Nanobody variants against a Moraxella transferrin-binding protein B barrel domain

A surface built from beta strands and rich in glycine and alanine offers a binder few side chains to grip. The partner has to fit closely against shallow ground while accommodating the aromatic and charged residues scattered across it. That was the problem posed by this site on the transferrin-binding protein B C-lobe/N-lobe beta-barrel domain-containing protein from Moraxella, whose sequence here may represent a single domain. All structures and outcomes below were computed, and none was confirmed by experiment.

Target sequence: MPTTGTATYKGFATHVANGAISMPDANFTVDYGNKTVAGTIKAASGEVALAGTISGSQFSGSKNGVSTNGYFYGNNAAELGGTYKNTAGSVSGAYGAKK

Starting nanobody (VHH) sequence: QVQLQESGGGLVQPGGSLRLSCAASGLTEGINFMSWYRQAPGKERELVATTILRIHVTQYADSVKGRFTISRDNAKNTVSLQMNSLKPEDTAVYYCNLLRWEDTILFDYWGQGTQVTVSS

A model of the two together, with the target as the first chain:
């Protein structure tokens, strides 16, 4: 895991809302020094904001009632992936993105 | 170059089962989204089931949830769709899709499709 600097990751989510699946863009900004992950799932039904704190190669957190849990993968945290859901379970999904 | 090959389609009676397979060749390491889409005559192609290969997370459309199961065989780079309790409305051409980023370039690969017909 990197310990300084920032990076952006781009990918997709497998977004579930109202019984339908879609694959919107998912973008992430990671600050390795401050140990933060900020993500945006650009779903047509509305953007979903994600926030997490890094611990080791894992991150987790919640924002606006949406929880997320994920991991970094590959050399120098080349990729990230994880899941998210709101409290009601009406919005959920998974994501994968690459630096 | 990635190539996708579907197999396992056919004609089946309502309530029956089929297992589709998607074999991927030329896959490189990374985040890969492998999905099954279907397209019925006169309709738009729809996403049925998807998995993110690295993290093993799977999502299903509500219309197939509980009846269809996606699984993978890492040794053979194969993703399968087990379709149980088939209905006439499941009749469609089923497509395997691979979607991934490499740097700033999006790669989007499709198989040729396999016909599933549910009819008495």

Numbering runs sequentially along each chain and follows no antibody scheme. Every swap was made in the binder, and each variant was built on and compared with the baseline, the best design up to that point.

In the starting model, the binder's CDR1 placed Ile31 against target Glu79 and Gly96, and Phe33 across target Phe12, Thr14, Met23 and Gly96. CDR2 covered the strands bearing target Tyr73, Glu79, Thr83 and Ala94, while CDR3 gathered around target Phe12. The framework reached the target's Gly19 to Met23 segment.

Arg54Gly + Asp103Gly scored below the baseline. In CDR2, Arg54 had rested on target Tyr73 and formed a salt bridge with target Glu79, and glycine did neither. CDR3 position 103 had no stable contact before or after, so the lost arginine was the likelier cause, though the swaps were not separated.

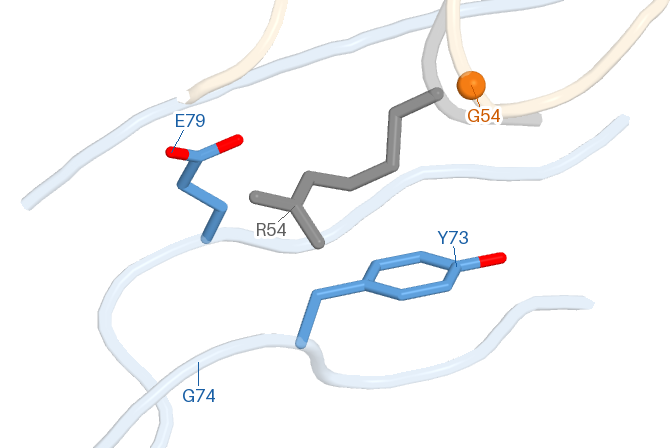
Arg54Gly beside target Tyr73, Gly74 and Glu79, with the old side chain in gray, the new one in orange and target residues in blue. Here and below, any dashes link polar atoms that lie close in one sampled model; the text counts only contacts that most of the models share.

Ile31Arg + Trp101Leu ranked lower, and the binder adopted a different pose. Ile31 had made a backbone hydrogen bond to target Glu79, whereas Arg31 lay by target Phe12 and Met23 and paired with target Asp25. In CDR3, Trp101 had covered target Lys10, Gly11 and Phe12, but leucine reached only Met23. The new salt bridge apparently did not make up for the original fit.

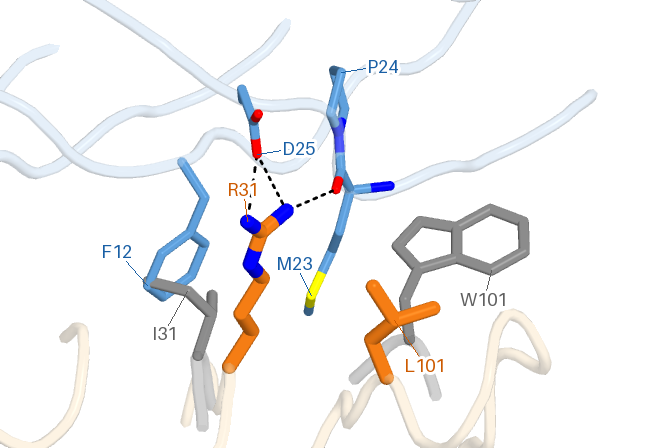
Ile31Arg + Trp101Leu near target Phe12, Met23 and Asp25, with the old binder laid onto the new pose.

Ile31Val + Ser35Asn, both in CDR1, scored about level with the baseline and was not kept. Valine preserved the packing on target Glu79 and Gly96 without the backbone hydrogen bond. Asn35 settled against target Met23, which serine had only grazed, and binder Gln59 left target Thr14. Small gains and losses may have cancelled.

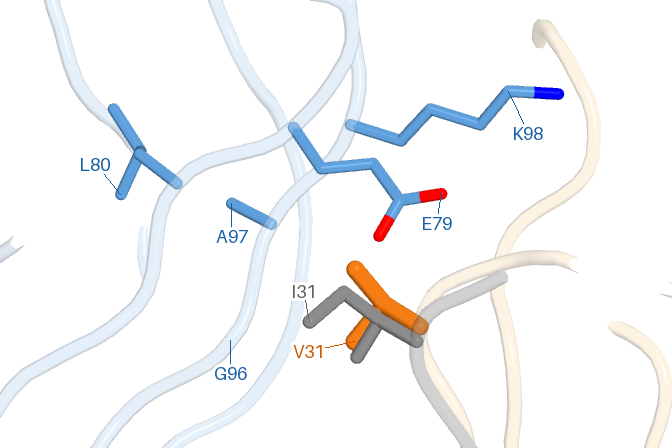
Ile31Val with target Glu79, Gly96 and Lys98.

Phe33Tyr + Gln59Lys was strongly disfavored by the calculation, which could not place the binder reliably. Phe33 had occupied a largely nonpolar patch, and Gln59 in CDR2 had lain on target Thr14 and Val16. An added hydroxyl or a new charge could be costly to bury there, but neither could be singled out.

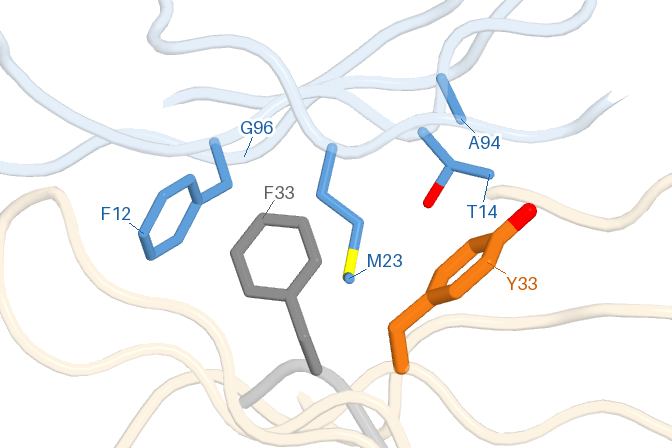
Phe33Tyr among target Phe12, Thr14, Met23 and Gly96.

For Arg54Lys + Ile55Glu, the predicted effect was strongly negative, again with no dependable pose. Ile55 in CDR2 had fitted against target Tyr73, Gly81 and Gly82. Lysine conserved the charge at 54, while glutamate brought an acid to a nonpolar spot near target Glu79, making it the more plausible culprit.

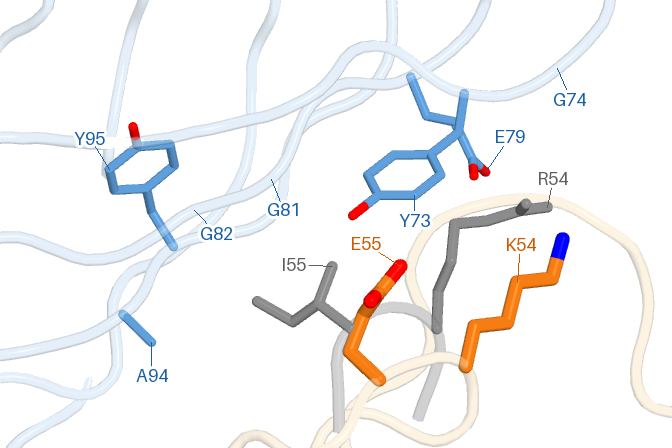
Arg54Lys + Ile55Glu laid onto the baseline pose near target Tyr73, Glu79, Gly81 and Gly82.

Val57Leu, in CDR2, ranked below the baseline. Valine had touched both target Thr83 and Ala94, but leucine kept only Thr83, and binder Ile52 lost its contact with target Thr14. The longer side chain seemed to suit this shallow spot less well.

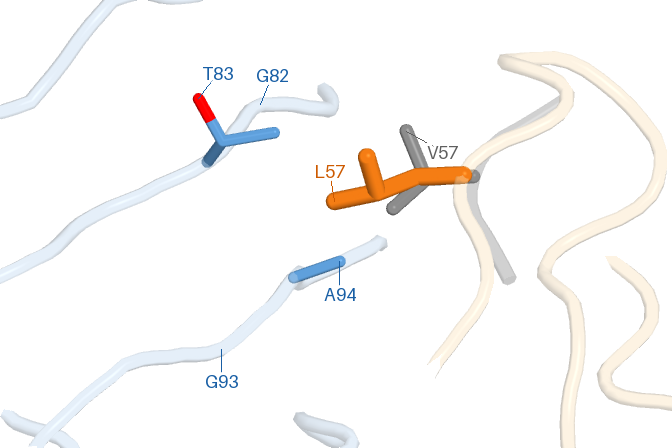
Val57Leu with target Thr83 and Ala94.

Arg54Asn had a negative predicted effect. Asparagine still met target Tyr73 but, being short and neutral, could not form the salt bridge to Glu79. Binder Phe33 also slipped off target Thr14 and Met23. This single swap suggested that touching the tyrosine was not enough at position 54.

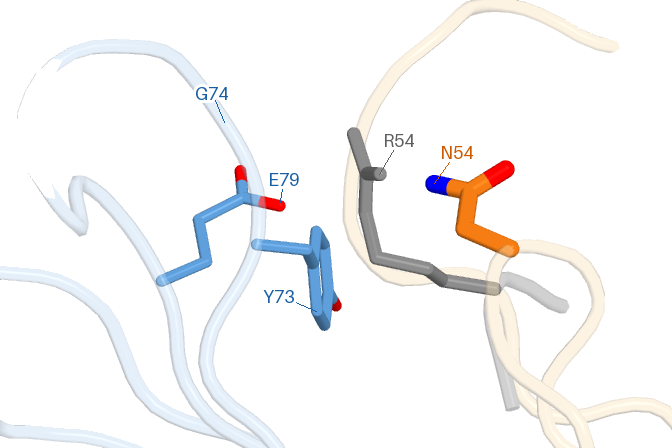
Arg54Asn with target Tyr73 and Glu79.

Arg54Ser + Ile55Tyr scored far below the baseline and yielded no trustworthy model of the complex. Serine removed the charge that had faced target Glu79, and tyrosine put a large ring where isoleucine had nestled against target Gly81 and Gly82. Either could have disrupted the fit.

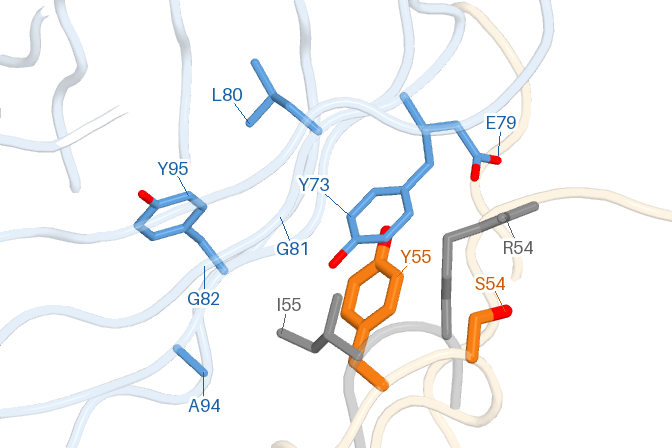
Arg54Ser + Ile55Tyr laid onto the baseline pose near target Tyr73, Glu79, Gly81 and Gly82.

Glu29Asp + Arg100Asp was favored by the calculation and became the baseline. CDR1 position 29 made no lasting contact in either form. Arg100 in CDR3 had made none either, but Asp100 formed a salt bridge with target Lys98. Binder Ile31 gained a backbone hydrogen bond to that lysine, and Trp101 added one to the backbone of target Lys10 and packed against Gly96, while Ile52 left target Thr14. The charge reversal probably helped seat both loops, although it was not tested alone.

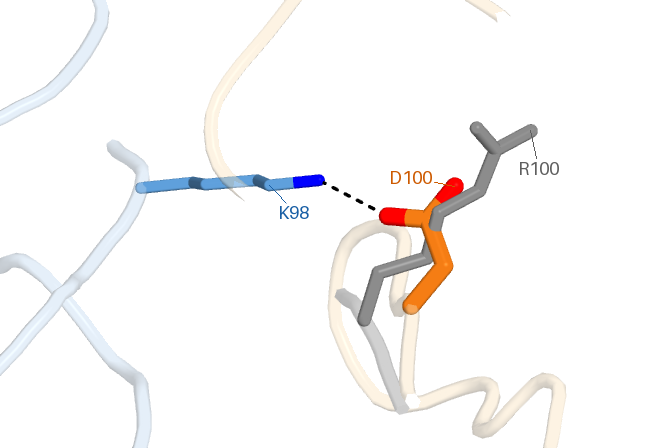
Arg100Asp with target Lys98.

Ile55Leu + Asp100Asn ranked far lower. Neutral Asn100 lost the salt bridge to target Lys98, and the newly gained hydrogen bonds from binder Ile31 and Trp101 disappeared too. Leu55 retained target Tyr73 but lost Gly81, and binder Arg54 separated from target Glu79. Both regions loosened, so the damage could not be assigned to one swap.

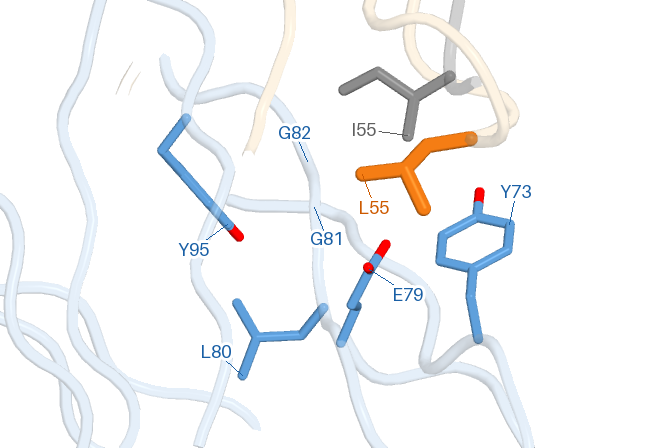
Ile55Leu with target Tyr73, Glu79 and Gly81.

Asp108Glu, in CDR3, left the ranking essentially unchanged and was not carried forward. Neither acid made steady contact with the target, consistent with a position outside the interface.

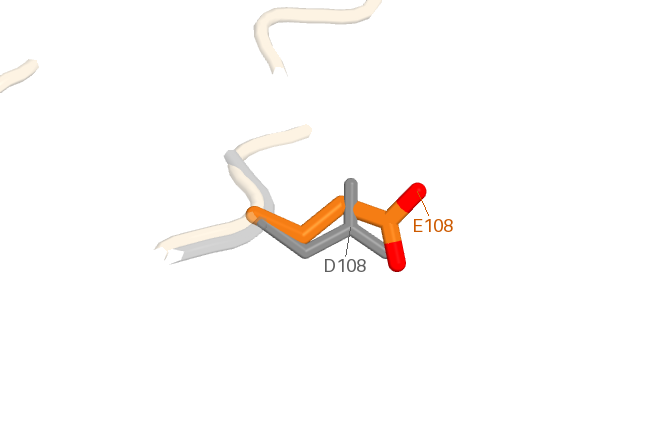
Asp108Glu, with no target residue close enough to be drawn.

The predicted effect of Leu99Ser was strongly negative. Leu99 in CDR3 had leaned on target Phe12, whereas serine only brushed Met23. A new contact between binder Thr104 and target Lys10 did not compensate. Serine was probably too small to cover the aromatic ring.

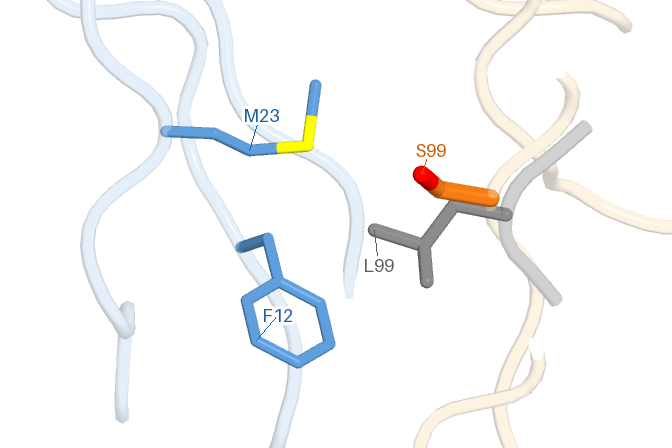
Leu99Ser with target Phe12 and Met23.

Ile52Met, in CDR2, scored well below the baseline. Isoleucine had sat on target Ala94 and Tyr95, and methionine shifted to Tyr95 and Gly96. Binder Ile55, Val57 and Gln59 lost contact with target Gly81, Thr83 and Thr14, respectively. Despite some new contacts elsewhere, the longer, unbranched chain appeared to unsettle CDR2.

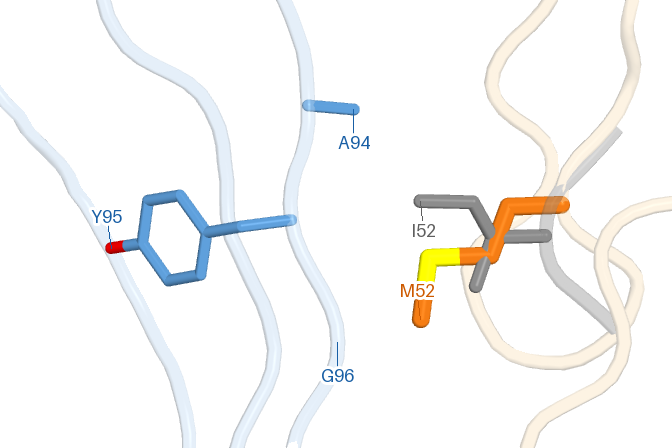
Ile52Met with target Ala94, Tyr95 and Gly96.

Arg54Ala was heavily disfavored. Alanine lost both the packing on target Tyr73 and the salt bridge to Glu79, and the only gain was binder Gln59 touching target Ile21. As with asparagine, the result pointed to a need for reach and positive charge.

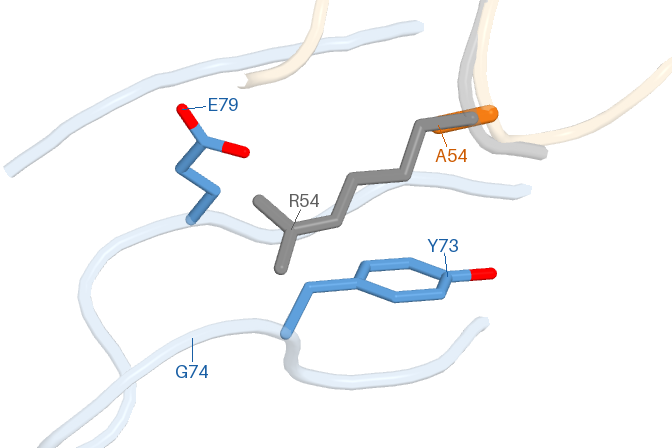
Arg54Ala with target Tyr73 and Glu79.

Arg54Lys + Leu99His scored above the baseline and replaced it. Lysine kept arginine's contacts with target Tyr73 and Glu79, and the histidine ring spanned target Phe12 and Met23 where leucine had reached only Phe12. Binder Ile31, Thr50 and Ile55 gained contacts with target Lys98, Ile21 and Gly82, respectively, while Trp101 left target Ala97. The share of each swap was unresolved, but lysine's acceptance here supported suspecting glutamate in the earlier Arg54Lys + Ile55Glu.

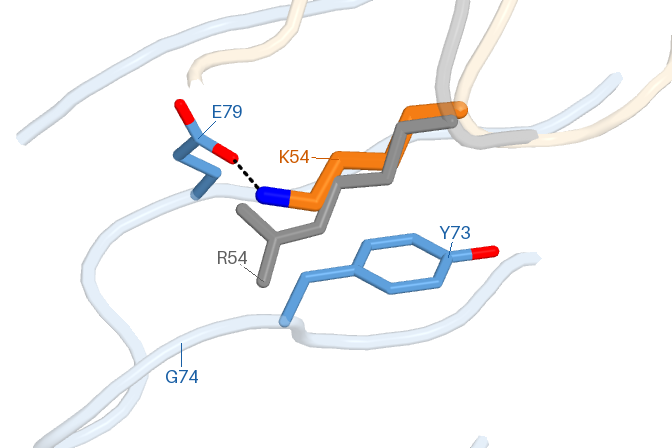
Arg54Lys with target Tyr73 and Glu79.

Phe33Val ranked much lower than the new baseline. The phenyl ring had bridged target Phe12, Ala13, Thr14, Met23 and Gly96, and valine held only Phe12. Binder Ile31 also lost its backbone hydrogen bonds to target Glu79 and Lys98. The ring therefore seemed both to fill the patch and to position the rest of CDR1.

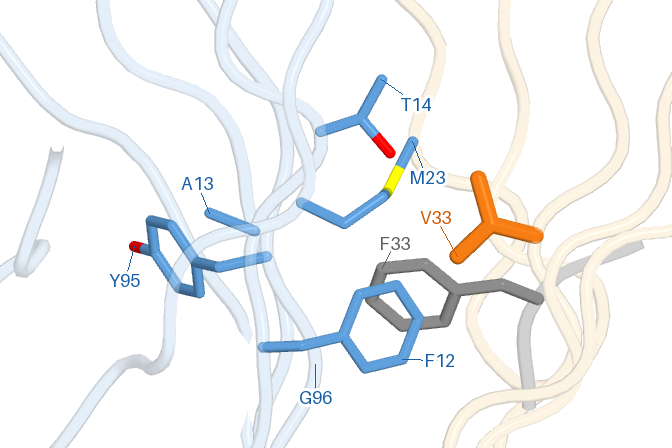
Phe33Val among target Phe12, Thr14, Met23 and Gly96.

Val57Ile + Asp103Asn was disfavored by the calculation. Isoleucine kept valine's contacts with target Thr83 and Ala94, but binder Lys54, Ile55 and Ile31 came away from target Tyr73, Gly82 and Lys98, respectively. Asn103 lacked the faint contact that aspartate had made with target Lys10. Extra bulk at 57 would fit the leucine result, though the lost charge could also have contributed.

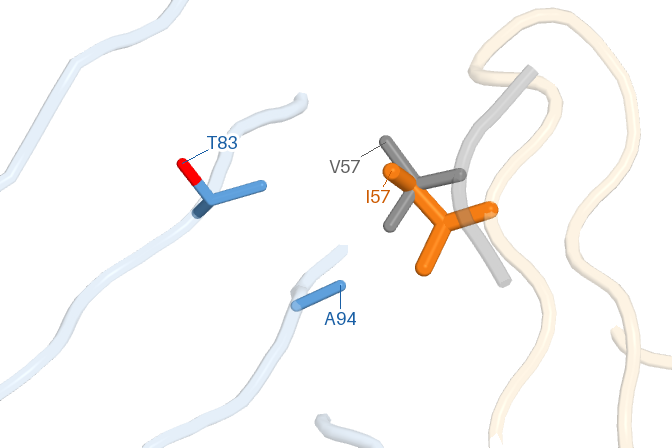
Val57Ile with target Thr83 and Ala94.

Thr104Gly, in CDR3, had a positive predicted effect and was kept. Both residues merely skimmed target Lys10. Framework Leu47 gained a contact with target Met23, while binder Phe33 lost one with target Gly96. These changes did not explain the improvement, though glycine may have eased the loop's conformation.

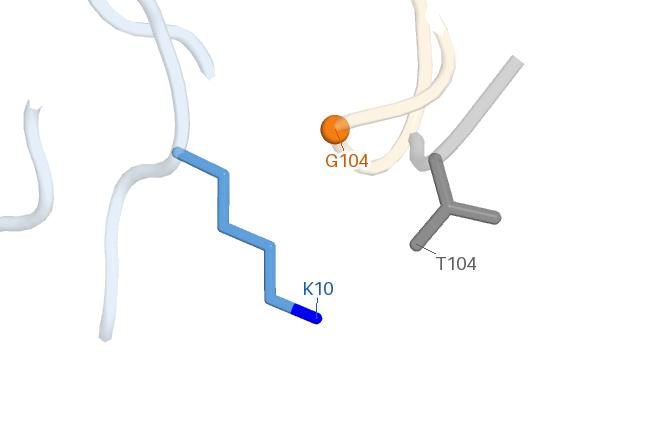
Thr104Gly with target Lys10.

That variant was the best overall. It carried Glu29Asp + Arg54Lys + Leu99His + Arg100Asp + Thr104Gly and ranked far above the start, with a confidently predicted interface.

Final sequence: QVQLQESGGGLVQPGGSLRLSCAASGLTDGINFMSWYRQAPGKERELVATTILKIHVTQYADSVKGRFTISRDNAKNTVSLQMNSLKPEDTAVYYCNLHDWEDGILFDYWGQGTQVTVSS

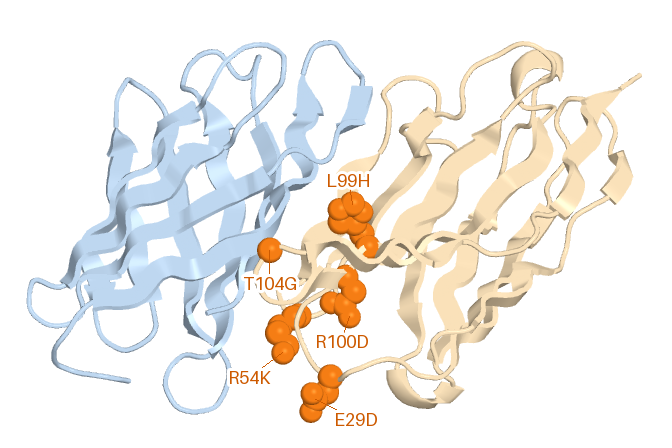
The whole final complex, with the target in pale blue, the binder in pale orange and the side chains that differ from the start as orange spheres.

Overall, the predictions favored a binder that covered the nonpolar patch at target Phe12 and Met23 and matched the charges nearby. The patch was best served by phenylalanine at binder position 33 and a substantial side chain at 99, either leucine or, in the best design, histidine. Trp101 lay over target Gly11, Phe12 and Gly96, although its contribution was never isolated. Target Glu79 and Tyr73 called for a long cation, arginine or lysine, at binder position 54, and target Lys98 appeared to prefer an acid at 100. Along the shallow strands, the calculation favored compact, beta-branched side chains in the binder: isoleucine or valine at 31, isoleucine at 52 and 55, and valine at 57. Glycine was preferred to threonine at 104.

The predictions argued against shrinking positions 33 or 99, removing the charge at 54, and lengthening 52 or 57. On the weaker evidence of paired swaps, they also argued against neutralizing 100, replacing Ile55, and introducing a hydroxyl at 33 or a positive charge at 31 or 59.